Antibody Fv design against CutA

The target is the divalent-cation tolerance protein CutA from an unclassified Acidobacteriota bacterium. The site spans a helix and loop around residues 12 to 19, a strand and turn around 43 to 47, and a helix end and loop around 72 to 82. All structures and binding effects here come from computation, not experiment.

Target: MMDKLIVFVTCEPKEQAEQIAQTVVTEKLAACVNVLPGVRSCYVWERQLTWSDEVLLLIKTTRGRFAQLENRIKGLHSYSLPEIAGVTIDEAYEKYIDWIDASVGG

Starting Fv: VH: EVQLVQSGAEVKKPGASVKVSCKASGYTFTFTFMYWVRQAPGQGLEWIGEIRVADREINFNEKFKSRATLTVDTSTSTAYLELSSLRSEDTAVYYCAREDKSEYWGQGTLVTVSS VL: DIQMTQSPSSLSASVGDRVTITCKASQNFISTLAWFQQKPGKAPKGLIRSLYILVSGVPSRFSGSGSGTDFTLTISSLQPEDFATYYCQQRSDGRGTFGQGTKVEIK

Predicted structure:
């Protein structure tokens, strides 16, 4: 349980999000990626309060794949400091967890 | 205001090296890529390479990989391109550019390579 | 490396014309593409980033489109200040490649 992650990644545009999703699933770095459009991001950028329209990726993977996943996303992502943050799956349907392991070979 | 201010024009002989500086201001230097582009007289834009400032990861156009060095000094918010073994075809205006959610370019540095 | 081929290499147009410039990649796995404007003696200026996202302050008459290997910059109604050279650039896997440029001239 503690070795499974949901990894959050934001990017723009939708085409980049989809390419990242296809790449990491095809390369077995993730079992699944949800691509959620319609994200409004608010942050301070260049000392100004900024709003942008982004796409959110929810990436299901294992802790053992995280380093490779991160490196692959950094290479594809247009931002020099992309949001790549994982949270542990503490409770889950056991068969779903088994599927994640099987999908990434772990 | 974001600014990229480059060092002045250089005249070099073939075989020499040149080091062009690009001083950044108006933003947090470490959260960006800095990339370098050149433009020979009457020609188009040619990508040289980039550096991810936060971790010093560098990617080069293969054409330049053996002769180019990209560095940064975070204490002065300055990026550097060094190009060695200069040839006459290296005569160009060299630009630094900051890329991310916004695009900013330096004013350009003319490097002339002649005997 | 990915090669980017722009067409046409130059064109003549009148104020008010719709102008279309195309950019073709040698491979179909482009993660992002940008468009730039350059006037003589000046540094390039960004117009479009990430395929179709307008850079802040760029007029809405500029738009980007395309996918796969074929990309287009459109100027819906050409203005006097739009006579310049335009470049596409792809960025993929830490590489940047420019097209050779398209010069837009007064007819």

H: and L: mark the binder's heavy and light chains, and unprefixed residues belong to the target. Numbering is sequential along each chain. The baseline is the best design so far, initially the starting Fv.

In step 1, H:Y27K+L:T32D is predicted to compromise affinity severely. The original residues, in CDR-H1 and CDR-L1, only graze E46 and Q16 respectively. The variant cannot be placed reliably on the target, so its contacts are unknown.

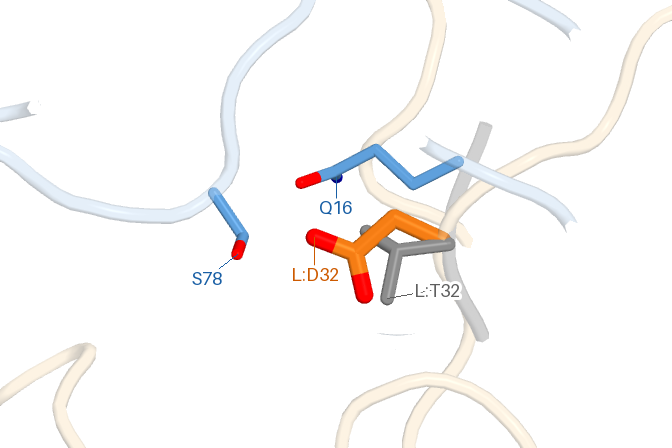
L:T32D, overlaid on the earlier design's pose, is shown with Q16 and S78 (old side chain gray, new orange, target residues blue). Throughout, dashed lines are the polar contacts of just the one model drawn; a bond that most other predictions lack is treated as absent in the text.

In step 2, there is reason to expect that H:R52A+H:D100W makes binding much weaker. In CDR-H2, H:R52 hydrogen-bonds to the K74 and S80 backbones, while H:D100 in CDR-H3 bonds to S80 and lies against W45 and Y79. No dependable pose emerges, plausibly because two polar anchors go at once.

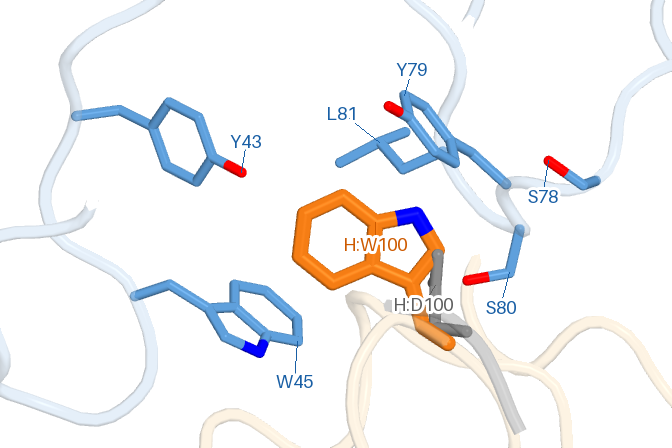
H:D100W is shown with Y43, W45 and S78 through L81.

In step 3, the prediction for H:D55S+L:I53T is greatly impaired binding. Serine cannot keep the CDR-H2 salt bridge to K74, and threonine offers less CDR-L2 surface against E12. Either loss could matter, but the variant's placement is too uncertain to tell.

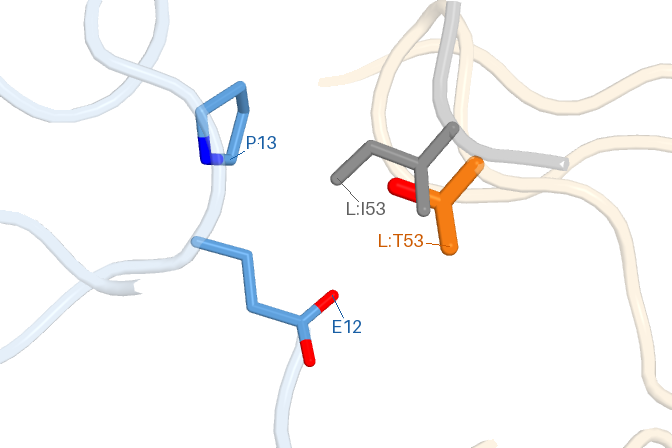
L:I53T is shown with E12 and P13.

In step 4, a binder given H:D55E+H:K101R is predicted to bind better. The longer acid keeps the K74 salt bridge. In CDR-H3, arginine retains lysine's contacts with Y43 and Y79, adds W45, and hydrogen-bonds to Y43. Its flat guanidinium group plausibly suits this aromatic patch. Although H:T32 loses a backbone bond to S80, both mutations enter the baseline.

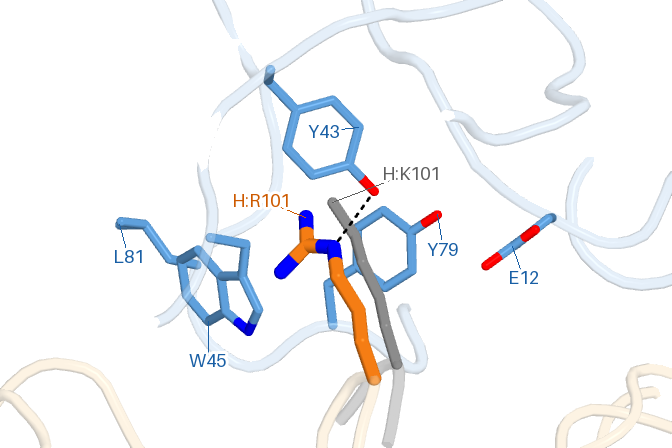
H:K101R is shown with E12, Y43, W45, Y79 and L81.

In step 5, the L:T32K+L:Y52K variant is predicted to be better able to bind. Where threonine only skimmed Q16 and S78, L:K32 hydrogen-bonds to the G75 and H77 backbones and rests along L76, H77 and S78. Exposed carbonyls at a helix end are natural partners for lysine. In CDR-L2, L:K52 keeps tyrosine's contact with P13 and forms a salt bridge to E15, while L:I53 also reaches P13. Both lysines are carried forward.

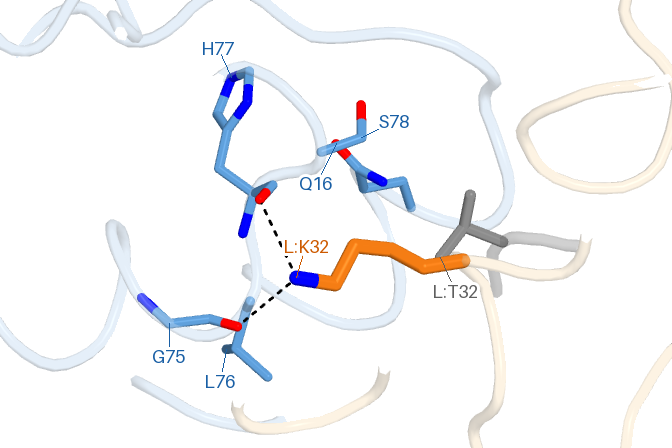
L:T32K is shown with Q16 and G75 through S78.

In step 6, H:R52K+L:I30V gives a looser predicted binder than the baseline. Lysine loses arginine's bonds to the K74 and S80 backbones, and a salt bridge from H:E57 to K74 also disappears. L:30 remains marginal at Q19. The likelier cause is H:52, where charge alone seems unable to replace arginine's reach and multiple donors.

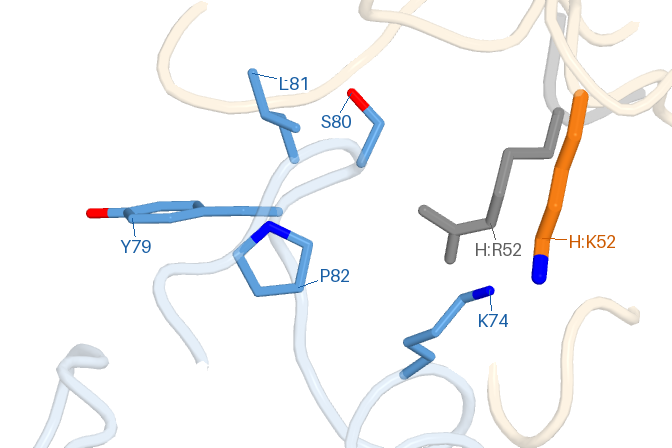
H:R52K is shown with K74 and Y79 through P82.

In step 7, L:I30V+L:S31V is predicted to leave affinity about unchanged. L:V31 trades serine's hydrogen bond to Q19 for packing across E15, Q16 and Q19. L:30 loses its faint contact, and L:D93 its salt bridge to R72. Gains and losses may cancel, and the baseline stands.

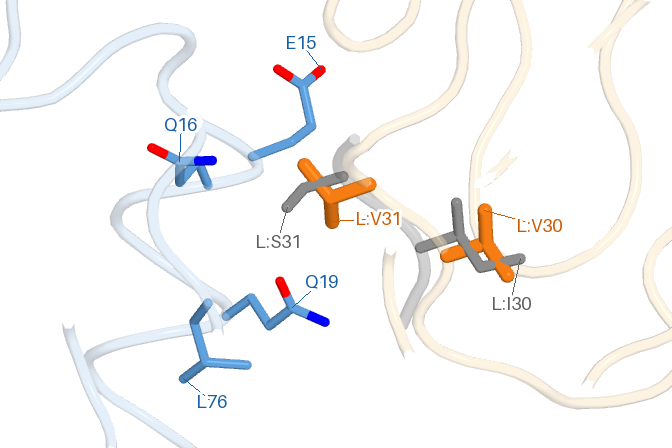
L:S31V and L:I30V are shown with E15, Q16, Q19 and L76.

In step 8, there is reason to expect that H:F33Y+H:R101K makes binding weaker. Tyrosine sits against S80 as phenylalanine did. Lysine still touches all three aromatics but lacks the Y43 hydrogen bond. Together with step 4, this suggests arginine is preferred, though the L:D93 bridge to R72 is lost here too.

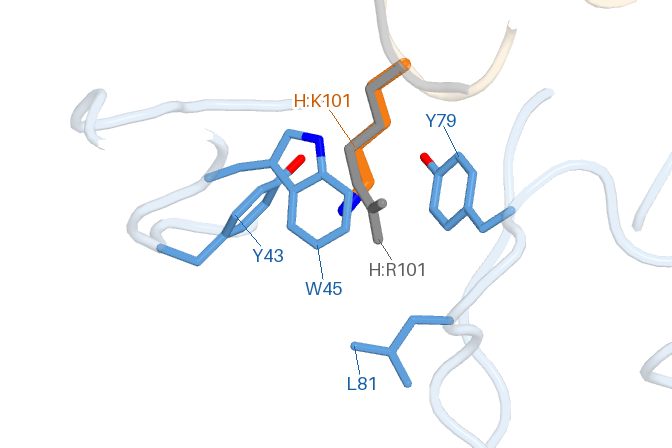
H:R101K is shown with Y43, W45, Y79 and L81.

In step 9, the prediction for H:Y27K+H:R52Y is sharply impaired binding. H:K27 brings a positive charge against R47. H:Y52 bonds to the S80 backbone but gives up K74, while H:E57 loses its K74 bridge and H:D100 its Y79 contact. Repulsion and lost anchoring probably outweigh a new bond from H:T28 to E46.

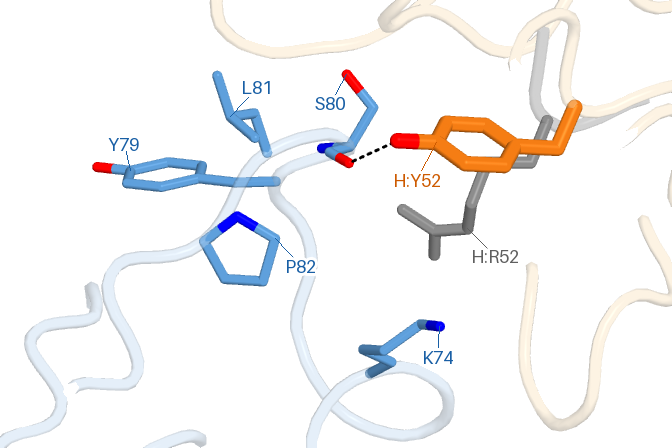
H:R52Y is shown with K74 and Y79 through P82.

In step 10, a binder given H:D100Q+H:S102A is expected to bind far worse. Glutamine keeps aspartate's contacts with Y79 and S80, adding W45 and a bond to the S80 backbone. Alanine loses only a glancing contact with E46. These contacts do not explain the drop.

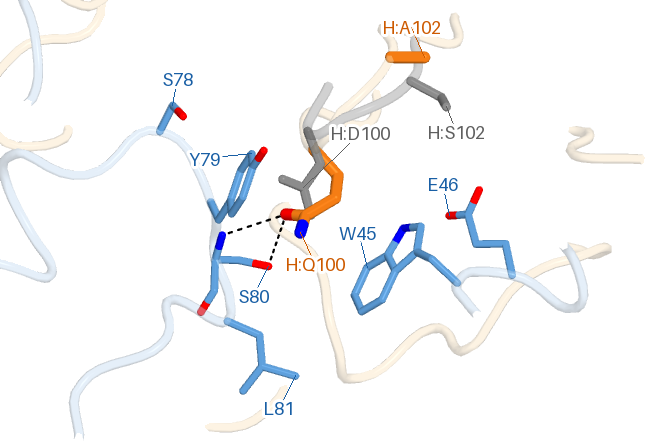
H:D100Q and H:S102A are shown with W45, E46 and S78 through L81.

In step 11, the H:F33T+H:Y104H variant is predicted to be about as able to bind. Threonine replaces ring packing on S80 with hydrogen bonds, and histidine, like tyrosine, only brushes E46. H:S102 gains a bond to E46 and L:D93 a backbone bond to G75, while H:F31 loses its bond to S80. Neither mutation is kept.

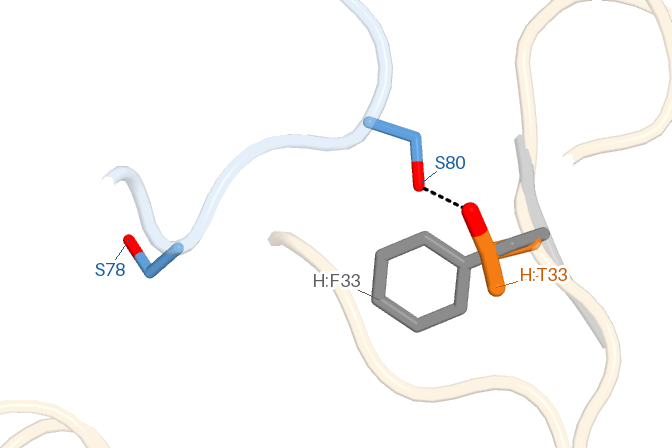
H:F33T is shown with S78 and S80.

In step 12, H:F31D+H:D100V gives a looser predicted binder than the baseline. H:D31 preserves the backbone bond to S80 but puts a charge against hydrophobic W45 and L81. H:V100 touches W45 while losing Y79 and the S80 hydrogen bond. Either change could be responsible.

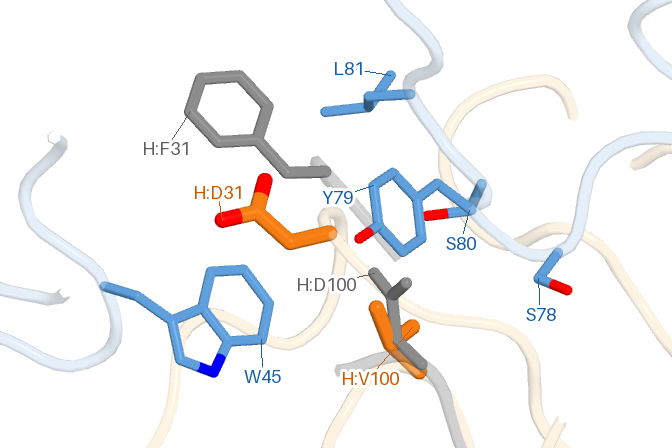
H:D100V and H:F31D are shown with W45 and S78 through L81.

In step 13, L:S31V+L:K32E is predicted to compromise affinity heavily. Valine packs as in step 7, where it appeared tolerated, so suspicion falls on the charge reversal. Glutamate bonds to Q16 and still touches S78, but it cannot donate to the G75 and H77 carbonyls as lysine did.

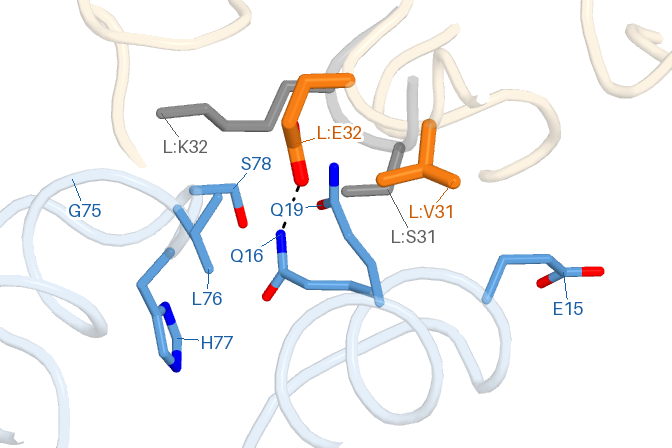
L:K32E and L:S31V are shown with E15, Q16, Q19 and G75 through S78.

In step 14, there is reason to expect that L:R49K+L:G94A makes binding weaker. The framework arginine forms a salt bridge with E12 that lysine fails to hold, perhaps for lack of reach. In CDR-L3, alanine also loses glycine's slight contact with G75.

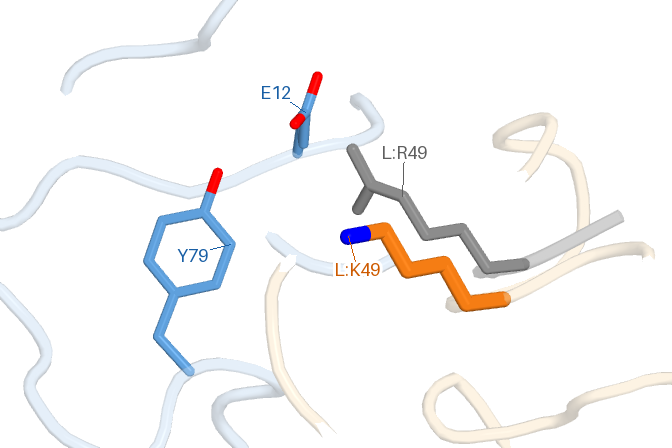
L:R49K is shown with E12 and Y79.

In step 15, the prediction for L:L51E+L:D93N is greatly impaired binding. Leucine rested on E15, whereas glutamate makes no lasting contact, plausibly because the acids repel. Asparagine reduces the R72 salt bridge to a hydrogen bond. Contacts from L:F29 and L:S31 to Q19, and H:R52 packing on K74, also vanish. Step 7 lost the R72 bridge without an overall predicted cost, making L:E51 the stronger suspect.

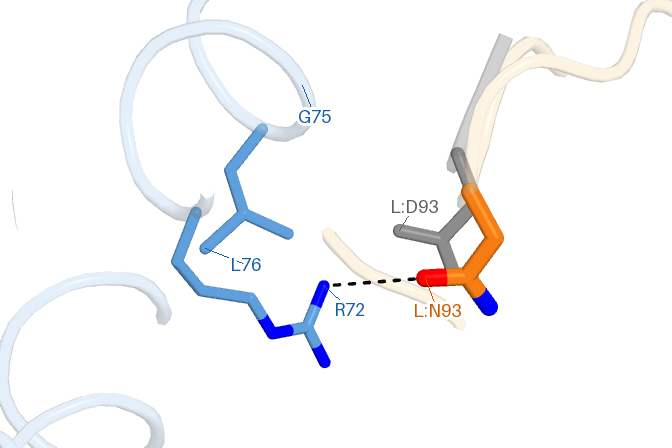
L:D93N is shown with R72, G75 and L76.

In step 16, a binder given H:E99R+L:S31V is predicted to bind better. Valine again spreads across E15, Q16 and Q19. In CDR-H3, H:E99 had no stable target contact and arginine only grazes S78, so any benefit from it may be indirect. H:T32 gains a backbone bond to S80 and H:S102 a bond to E46, while H:R52's charge no longer sits close to K74's. The H:E57 bridge to K74 and L:F29 packing on Q19 are lost. Both mutations are kept.

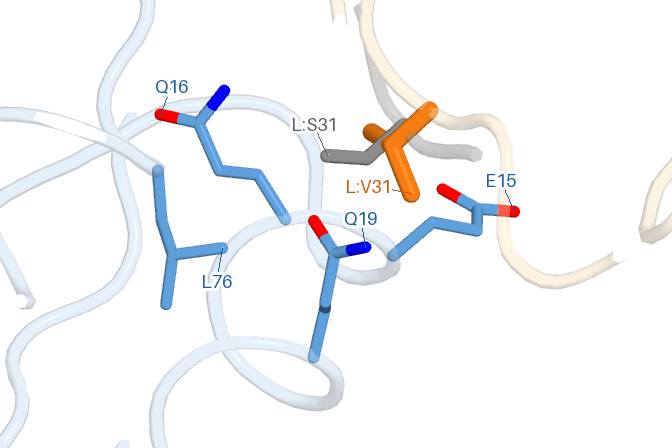
L:S31V is shown with E15, Q16, Q19 and L76.

The best design overall carries H:D55E+H:E99R+H:K101R+L:S31V+L:T32K+L:Y52K. It is predicted to bind far better than the starting Fv, with moderate confidence in the modelled interface.

Final Fv: VH: EVQLVQSGAEVKKPGASVKVSCKASGYTFTFTFMYWVRQAPGQGLEWIGEIRVAEREINFNEKFKSRATLTVDTSTSTAYLELSSLRSEDTAVYYCARRDRSEYWGQGTLVTVSS VL: DIQMTQSPSSLSASVGDRVTITCKASQNFIVKLAWFQQKPGKAPKGLIRSLKILVSGVPSRFSGSGSGTDFTLTISSLQPEDFATYYCQQRSDGRGTFGQGTKVEIK

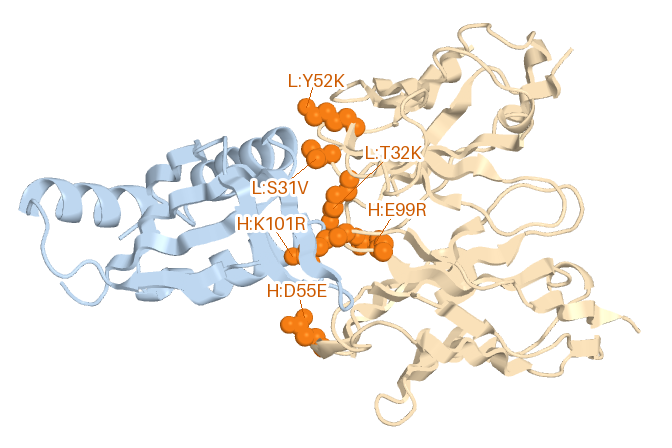
The final complex is shown with the target pale blue, the binder pale orange and side chains that differ from the start as orange spheres.

Because mutations came in pairs, individual preferences remain inferences. The predictions favor hydrogen-bond donors facing the backbone from K74 to S80, namely arginine at H:52 and lysine at L:32, with aspartate at H:100 bonding to S80. They favor arginine at H:101 against Y43, W45 and Y79, and phenylalanine at H:31 against W45 and L81. Complementary charges surround this core: H:E55 with K74, H:R98 with E46, L:R49 with E12 and L:K52 with E15. Nonpolar L:V31, L:L51 and L:I53 cover the stretch from E12 to Q19, and H:R99 belongs to the best combination despite little direct contact. L:30, H:33 and H:104 appear more tolerant.

The predictions disfavor acids at L:32 and L:51, lysine at H:27 beside R47, and the replacements tried for H:R52 and H:D100. They also discourage swapping arginine for lysine at H:101 or L:49, where keeping the charge does not keep the polar contact.